Target, a putative zinc-binding protein from Pseudodesulfovibrio: MAGDPKFAKLIFSCSGCADVGEIADQTARRLTRDGVGRMFCLASMAAGIEKKIKIAQDADKVLVMDGCPLDCASKTLAAADIPWTARLRMTDQGFDKGESPATPERIDLAADIARKAFES

Starting binder, a nanobody: QVQLQESGGGLVQPGGSLRLSCAASGDISSDSNMGWYRQAPGHQRELVAVKLSEDRDLYTESVKGRFTISRDNARKMVYLQMNSLKPEDTAVYYCNAVDPKHVIRGRGSGTYWGQGTQVTVSS

The two are predicted to dock like this:
Amino acid sequence: MAGDPKFAKLIFSCSGCADVGEIADQTARRLTRDGVGRMFCLASMAAGIEKKIKIAQDADKVLVMDGCPLDCASKTLAAADIPWTARLRMTDQGFDKGESPATPERIDLAADIARKAFES
Amino acid sequence: QVQLQESGGGLVQPGGSLRLSCAASGDISSDSNMGWYRQAPGHQRELVAVKLSEDRDLYTESVKGRFTISRDNARKMVYLQMNSLKPEDTAVYYCNAVDPKHVIRGRGSGTYWGQGTQVTVSS
Repeated sequence: MAGDPKFAKLIFSCSGCADVGEIADQTARRLTRDGVGRMFCLASMAAGIEKKIKIAQDADKVLVMDGCPLDCASKTLAAADIPWTARLRMTDQGFDKGESPATPERIDLAADIARKAFES
Repeated sequence: QVQLQESGGGLVQPGGSLRLSCAASGDISSDSNMGWYRQAPGHQRELVAVKLSEDRDLYTESVKGRFTISRDNARKMVYLQMNSLKPEDTAVYYCNAVDPKHVIRGRGSGTYWGQGTQVTVSS
């Protein structure tokens, strides 16, 4: 697992229950389809699945994306001792909670922002 | 610190044209996402147009073919050319920037807004 290229760049998002969380989730899936990284399971970190936690701890780069200031994804990774190399919160990027439906245009923009933050 | 200032708004008849300008000051990188949002009274703020990476321009459907976004990195300017204006385009137009160097590793917000410029399309 460590050193496997398909686990070198991991992406985590919050659960996507709010509109800005849906943007984070859909952005993670878009970045995976575009080959920027691989979306990894946030729930397995919270559930304490040791094999998956080790994979995440050994990744070369980790992007974590939260929708709102509750920072659920970031806090989940911190509790599992998974460091991240880039972190972004959708409400800090011009997406107001409750007023930002996850339209294709918003996901395109969020994906461009996230890709640049992750690859820099 | 980045500050954004819009100009070019005003009153125009349906079918007319306006060109909005947004001047950025401060430490903004050339690979930032810059663009325009608008908000009419009683409506949520909506994305209008954004410069994306690799010379891609993003437009909301209702303005495609009528509005053109352009950017001058040397002057730190972004423009919105608005043609064939309709009463439905009446709104406050806001310049927006998201700078990736200010969002890396959770450092600061990375997003910046202007104060807005009013566009009114009325006969």

The site centers on a target helix bearing Glu105, Leu109, Asp112, Ile113, Arg115, Lys116 and Ala117, beside a stretch running from Arg87 to Gly94. Numbering is sequential along each chain, with no antibody scheme, and swaps are always in the binder. All structures and effects on binding are computed estimates, untested by experiment. The starting binder is the first running best.

Problem: Ser32 grazes target Lys116, Ser53 hydrogen-bonds to target Asp112 and Arg115, and Pro100 rests against Lys116. What do S32A, S53I and P100A do?

Solution: Predicted affinity decreases sharply, and the mutant cannot be placed reliably on the target. Losing the Ser53 hydroxyl may contribute, though no swap is isolated.

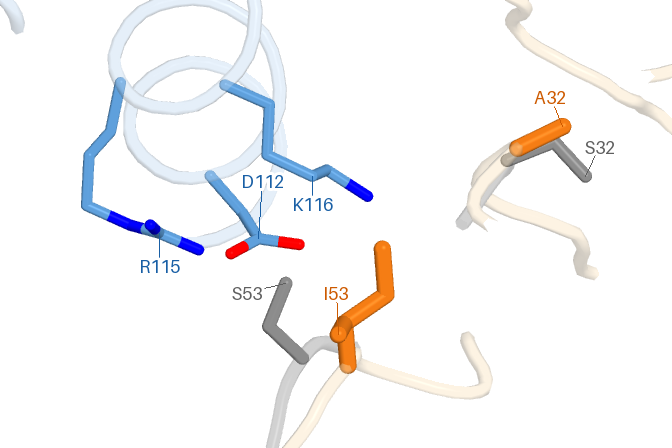
S53I and S32A overlaid on the earlier pose near Asp112, Arg115 and Lys116, with old side chains gray, new ones orange and target residues blue. Dashes in these pictures mark polar contacts in a single prediction; the discussion ignores those that don't recur across predictions.

Problem: Asn33 in CDR1 lies against target Leu109 and hydrogen-bonds to Asp112 and Lys116. Binder Ser32 grazes Lys116, Leu58 contacts Glu105, and Ser109 bonds to the Asp92 backbone. How does a mutant with S32A, N33K, L58F and S109G fare?

Solution: It is expected to be a much weaker binder, with no dependable pose. Lysine could pair with Asp112 but may repel Lys116, one possible cause among several.

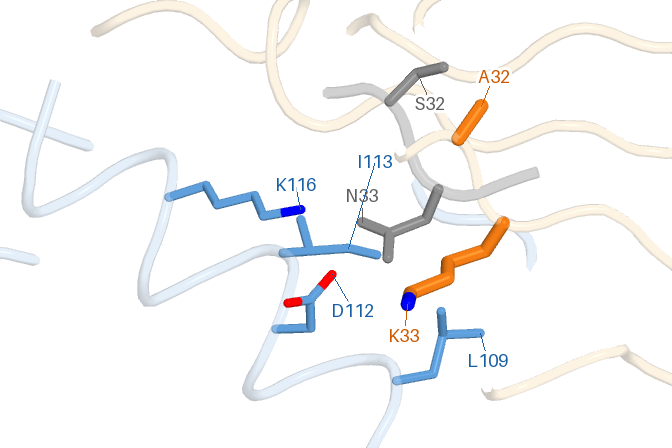
N33K and S32A near target Leu109, Asp112, Ile113 and Lys116.

Problem: Leu52 sits against target Leu109 and Asp112, Val98 against Gln93 and Ile113, and Pro100 against Lys116. Arg56 has no steady partner. What follows from L52D, R56H, V98N and P100D?

Solution: The set is predicted to be severely damaging, leaving the pose uncertain. Polar groups replace nonpolar contacts, and Asp52 would probably face the like charge of target Asp112.

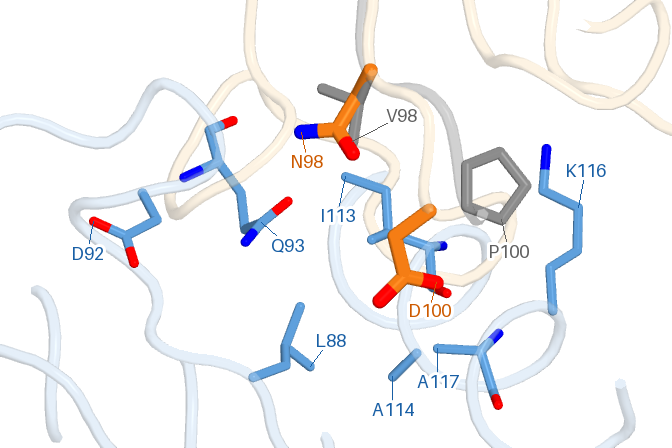
P100D and V98N overlaid on the earlier pose near target Gln93, Ile113 and Lys116.

Problem: Ser53 in CDR2 hydrogen-bonds to target Asp112 and Arg115. What does S53E do alone?

Solution: Predicted affinity falls steeply, and no convincing complex emerges. Glutamate might pair with Arg115, but it is probably too long for serine's place and brings negative charge near Asp112.

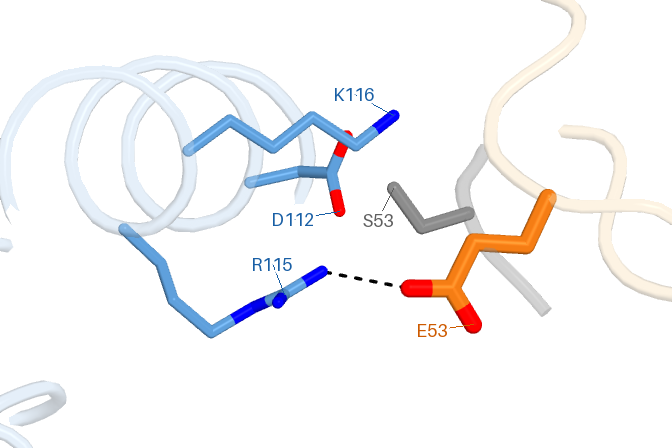
S53E beside target Asp112, Arg115 and Lys116.

Problem: Asn33 bonds to target Asp112 and Lys116. In CDR3, Pro100 contacts Lys116, Val103 brushes Arg87, Gln93 and Ala117, and Thr111 rests on Asp92 and Gln93. What comes of N33M, P100V, V103I and T111L?

Solution: A far weaker binder is expected, and its placement is unresolved. Methionine cannot reproduce the hydrogen bonds of Asn33, although the other swaps may also matter.

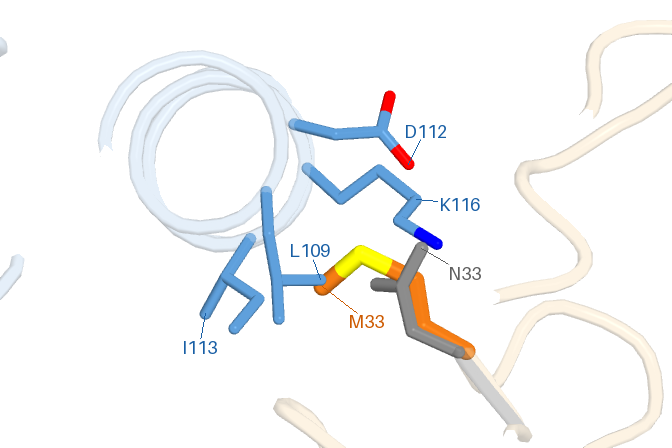
N33M overlaid on the earlier pose near target Leu109, Asp112, Ile113 and Lys116.

Problem: Arg56 lacks a steady contact, Tyr59 skims target Glu105, and Gly106 skims target Trp84 and Arg87. What is the effect of R56H, Y59T and G106I?

Solution: These swaps are predicted to be highly damaging, with no trustworthy pose. Such faint contacts do not explain the loss. Replacing glycine may restrict the shape of CDR3.

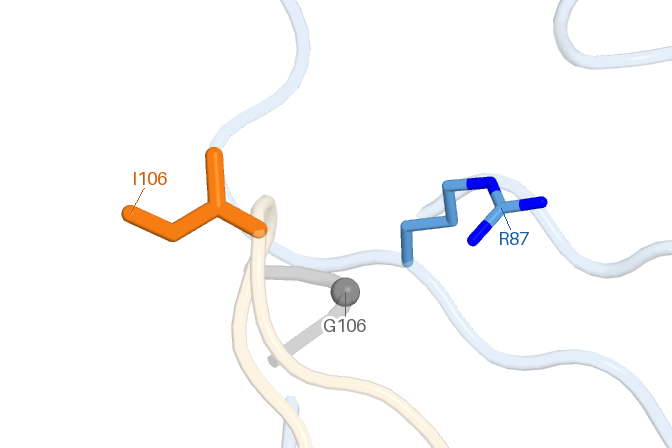
G106I overlaid on the earlier pose near target Arg87.

Problem: S53Q puts a neutral amide where serine bonds to target Asp112 and Arg115. How does it compare with the running best?

Solution: Predicted affinity drops heavily, and the mutant finds no settled position. Since glutamine fares like glutamate, size seems a likelier obstacle than charge alone.

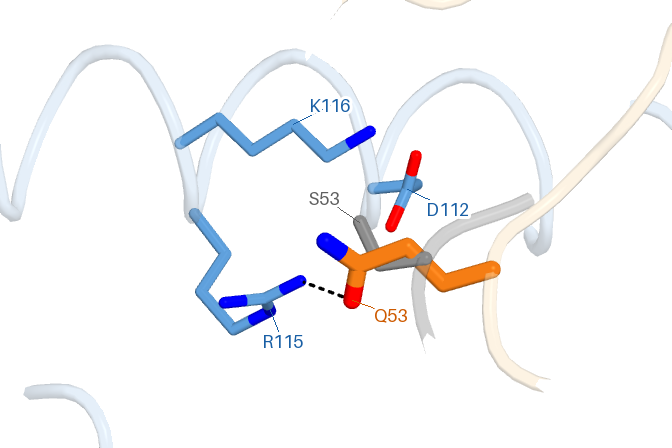
S53Q beside target Asp112, Arg115 and Lys116.

Problem: Asn33 touches target Leu109 while bonding to Asp112 and Lys116. What happens with N33I alone?

Solution: The swap is predicted to be very damaging, and the pose is unreliable. Isoleucine could suit Leu109, but offers the charged residues no side-chain hydrogen bonds, which this position apparently needs.

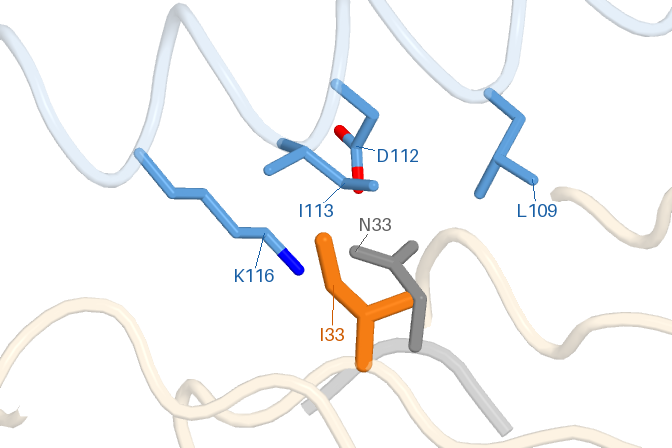
N33I among target Leu109, Asp112, Ile113 and Lys116.

Problem: Binder Ser109 in CDR3 hydrogen-bonds to the backbone of target Asp92. What does S109N do?

Solution: Predicted affinity increases, and this mutant becomes the running best. Asn109 only grazes Asp92 and the bond is gone, so the contacts do not explain the gain.

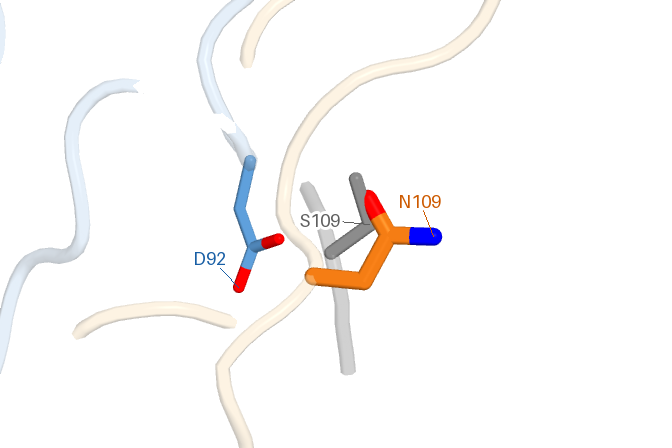
S109N beside target Asp92.

Problem: Ile104 rests on target Ala117, while Tyr59, Gly106 and Gly108 lightly touch Glu105, Arg87 and Asp92, respectively. How do Y59S, I104T, G106H and G108A perform?

Solution: The mutant is expected to bind far more weakly and has no credible pose. Threonine offers Ala117 less nonpolar surface, and losing both glycines may strain the loop.

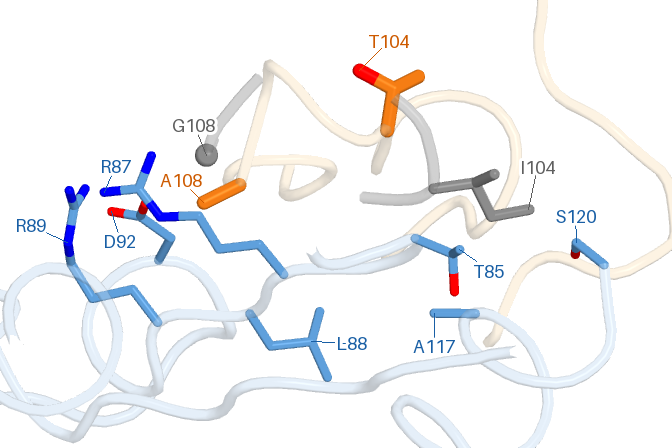
G108A and I104T near target Arg87, Arg89, Asp92 and Ala117.

Problem: Leu58 contacts target Glu105, which Tyr59 skims. Pro100 meets Lys116, and Gly110 brushes Asp92. What results from L58T, Y59E, P100V and G110Y?

Solution: Predicted affinity decreases greatly, leaving the binding geometry in doubt. Glu59 may repel target Glu105, and tyrosine may crowd the space by Asp92.

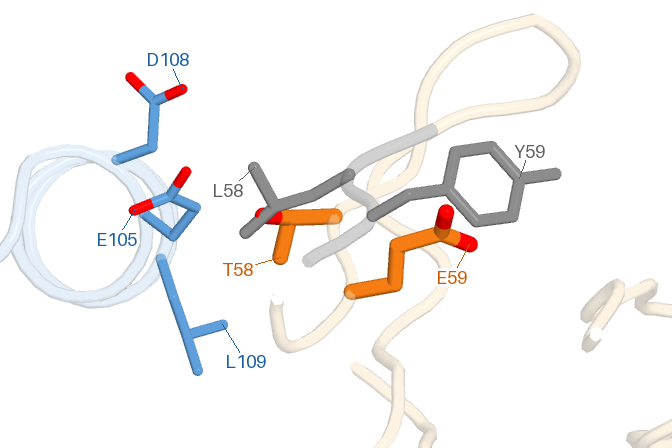
L58T and Y59E near target Glu105, Asp108 and Leu109.

Problem: Asn33 touches target Leu109 and bonds to Asp112 and Lys116, Pro100 lies against Lys116, and Ile104 against Ala117. What do N33Y, P100M and I104L bring?

Solution: The combination is predicted to be strongly advantageous and becomes the running best. Tyr33 lies against target Leu109, Asp112, Ile113 and Lys116, keeps the hydrogen bonds and adds a bond to the Asp112 backbone. Met100 contacts Ile113, and Leu104 stays on Ala117.

In the binder framework, Gln44, Arg45 and Leu47 gain contacts with target Pro101, Arg106 and Glu105, respectively. Binder Asp31 and Ser53 lose backbone hydrogen bonds, and Leu52 leaves Leu109. Tyrosine plausibly helps by combining a broad ring with a hydroxyl, but the gain belongs to the swaps together.

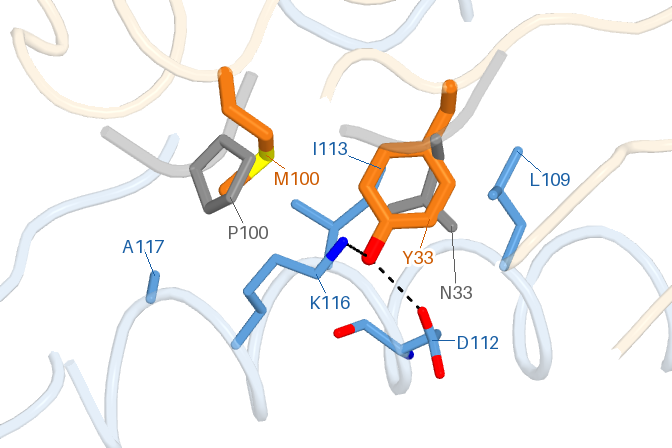
N33Y and P100M near target Leu109, Asp112, Ile113, Lys116 and Ala117.

Problem: Val98 rests on target Gln93. Asn96 grazes Gly94, Val103 skims a patch including Gln93 and Ile113, and Gly108 brushes Arg89 and Asp92. What follows from N96Q, V98N, V103Q and G108Y?

Solution: The mutant is expected to be a much weaker binder. Asn98 and Gln103 both hydrogen-bond to Gln93, while Gln96 and Tyr108 make only faint contact. Binder Leu58 and Met100 gain contacts, but Thr60 loses its bond to target Glu105. The new hydrogen bonds may not repay the cost of removing water from polar groups.

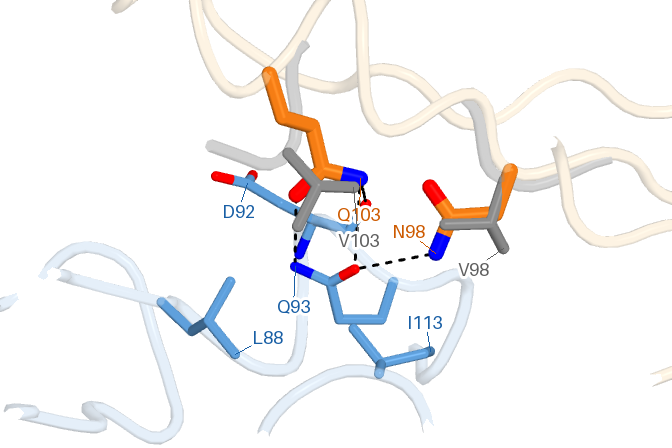
V103Q and V98N near target Leu88, Asp92, Gln93 and Ile113.

Problem: Val98 contacts target Gln93, Val103 grazes Ile113 and nearby residues, and Gly110 skims Asp92. Thr111 lies along Asp92 to Gly94, bonding backbone to backbone with Asp92. How do V98L, V103I, G110A and T111A fare?

Solution: Predicted affinity increases, making this the running best. Leu98 stays on Gln93, and Ile103 settles against Ile113 as Met100 leaves it. Ala110 takes over the backbone bond to Asp92, while Ala111 makes little contact. Binder Glu61 gains a backbone bond to target Glu105, and Arg56 comes near the like-charged Lys116. Fuller nonpolar packing may help, though no swap is tested alone.

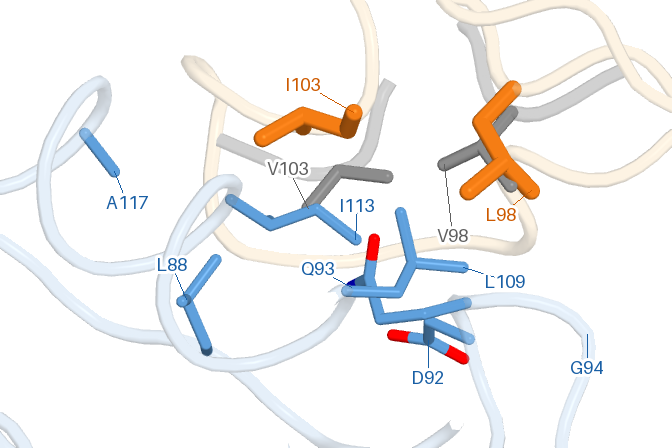
V103I and V98L near target Asp92, Gln93, Leu109 and Ile113.

Problem: Arg56 now forms a salt bridge with target Asp112, close to Arg115 and Lys116. Leu58 contacts Asp108 and Leu109, and Leu98 contacts Gln93. What do R56E, L58I and L98G do?

Solution: They are predicted to be severely damaging, and the complex is poorly defined. Glutamate might suit the basic neighbors but would give up the salt bridge, while glycine removes the side chain meeting Gln93.

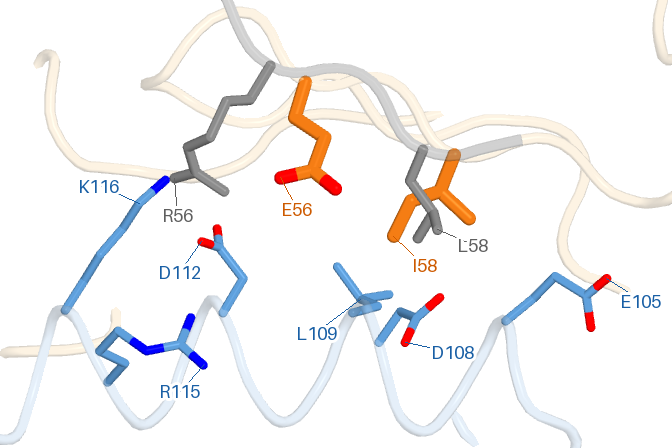
R56E and L58I near target Asp108, Leu109, Asp112, Arg115 and Lys116.

Problem: Tyr33 covers the target helix and bonds to Asp112 and the helix backbone. Leu52 touches Asp112 and makes a backbone bond to Lys116, Tyr59 grazes Glu105, and the Gly108 backbone bonds to Asp92. What comes of Y33I, L52R, Y59F and G108H?

Solution: Much weaker binding is predicted, without a reliable pose. Isoleucine again removes hydrogen bonding at position 33, and Arg52 may repel target Lys116.

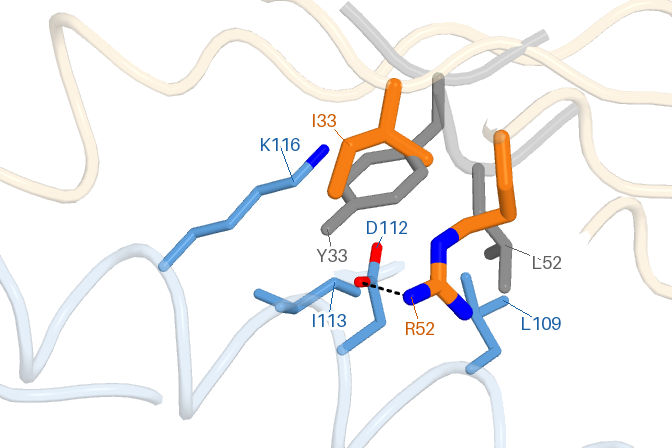
Y33I and L52R near target Leu109, Asp112, Ile113 and Lys116.

Problem: Leu52 rests on target Asp112, Leu98 on Gln93 and Leu104 on Ala117, while Ala110 bonds to the Asp92 backbone. What is the effect of L52Y, L98K, L104V and A110V?

Solution: Predicted affinity decreases sharply, and no firm placement emerges. Tyrosine and valine may crowd positions 52 and 110, and lysine puts charge at a packing site, but the causes cannot be separated.

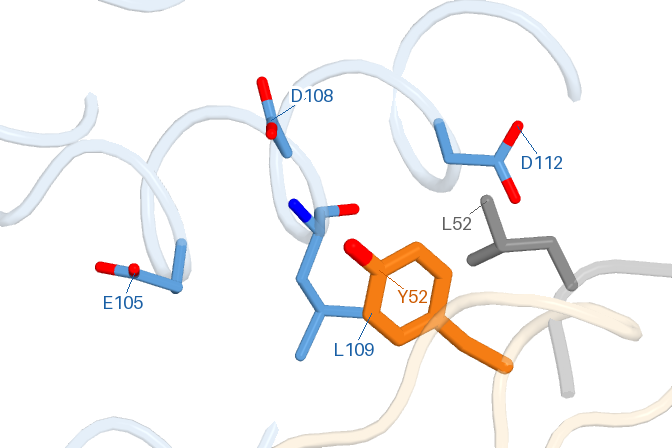
L52Y near target Glu105, Asp108, Leu109 and Asp112.

The overall best carries N33Y, V98L, P100M, V103I, I104L, S109N, G110A and T111A. It has a confidently modeled interface and is expected to be a far stronger binder than the start.

Its sequence: QVQLQESGGGLVQPGGSLRLSCAASGDISSDSYMGWYRQAPGHQRELVAVKLSEDRDLYTESVKGRFTISRDNARKMVYLQMNSLKPEDTAVYYCNALDMKHILRGRGNAAYWGQGTQVTVSS

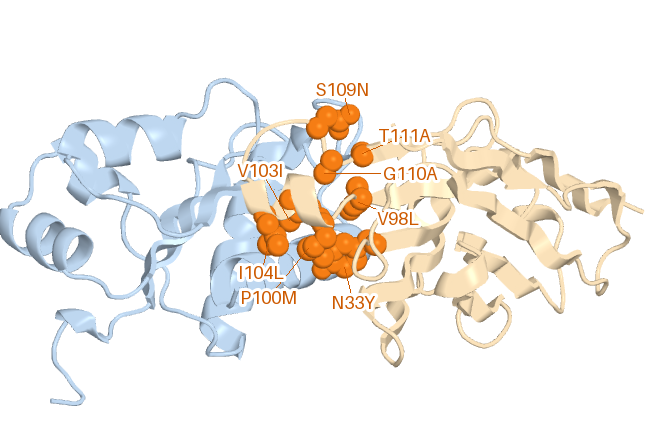
The whole final complex, target pale blue and binder pale orange, with changed side chains as orange spheres.

Against this target, the predictions favor a side chain at binder position 33 that both packs and hydrogen-bonds along the helix from Leu109 to Lys116, as tyrosine does. They favor nonpolar residues at binder positions 98, 103 and 104, facing target Gln93, Ile113 and Ala117, and small residues at 108 and 110, whose backbones bond to Asp92. Asparagine is preferred to serine at binder position 109, for unclear reasons.

The favored design also keeps binder Leu47, Val50, Leu52 and Leu58 against the helix, Arg56 paired with target Asp112, and Thr60 and Glu61 bonded to target Glu105. The clearest things to avoid, judged by single swaps on the starting binder, are isoleucine at 33 and longer side chains at 53. With less certainty, since those swaps come in groups, the predictions also disfavor polar residues at 98 and 103 and replacing the glycines at 106 and 108.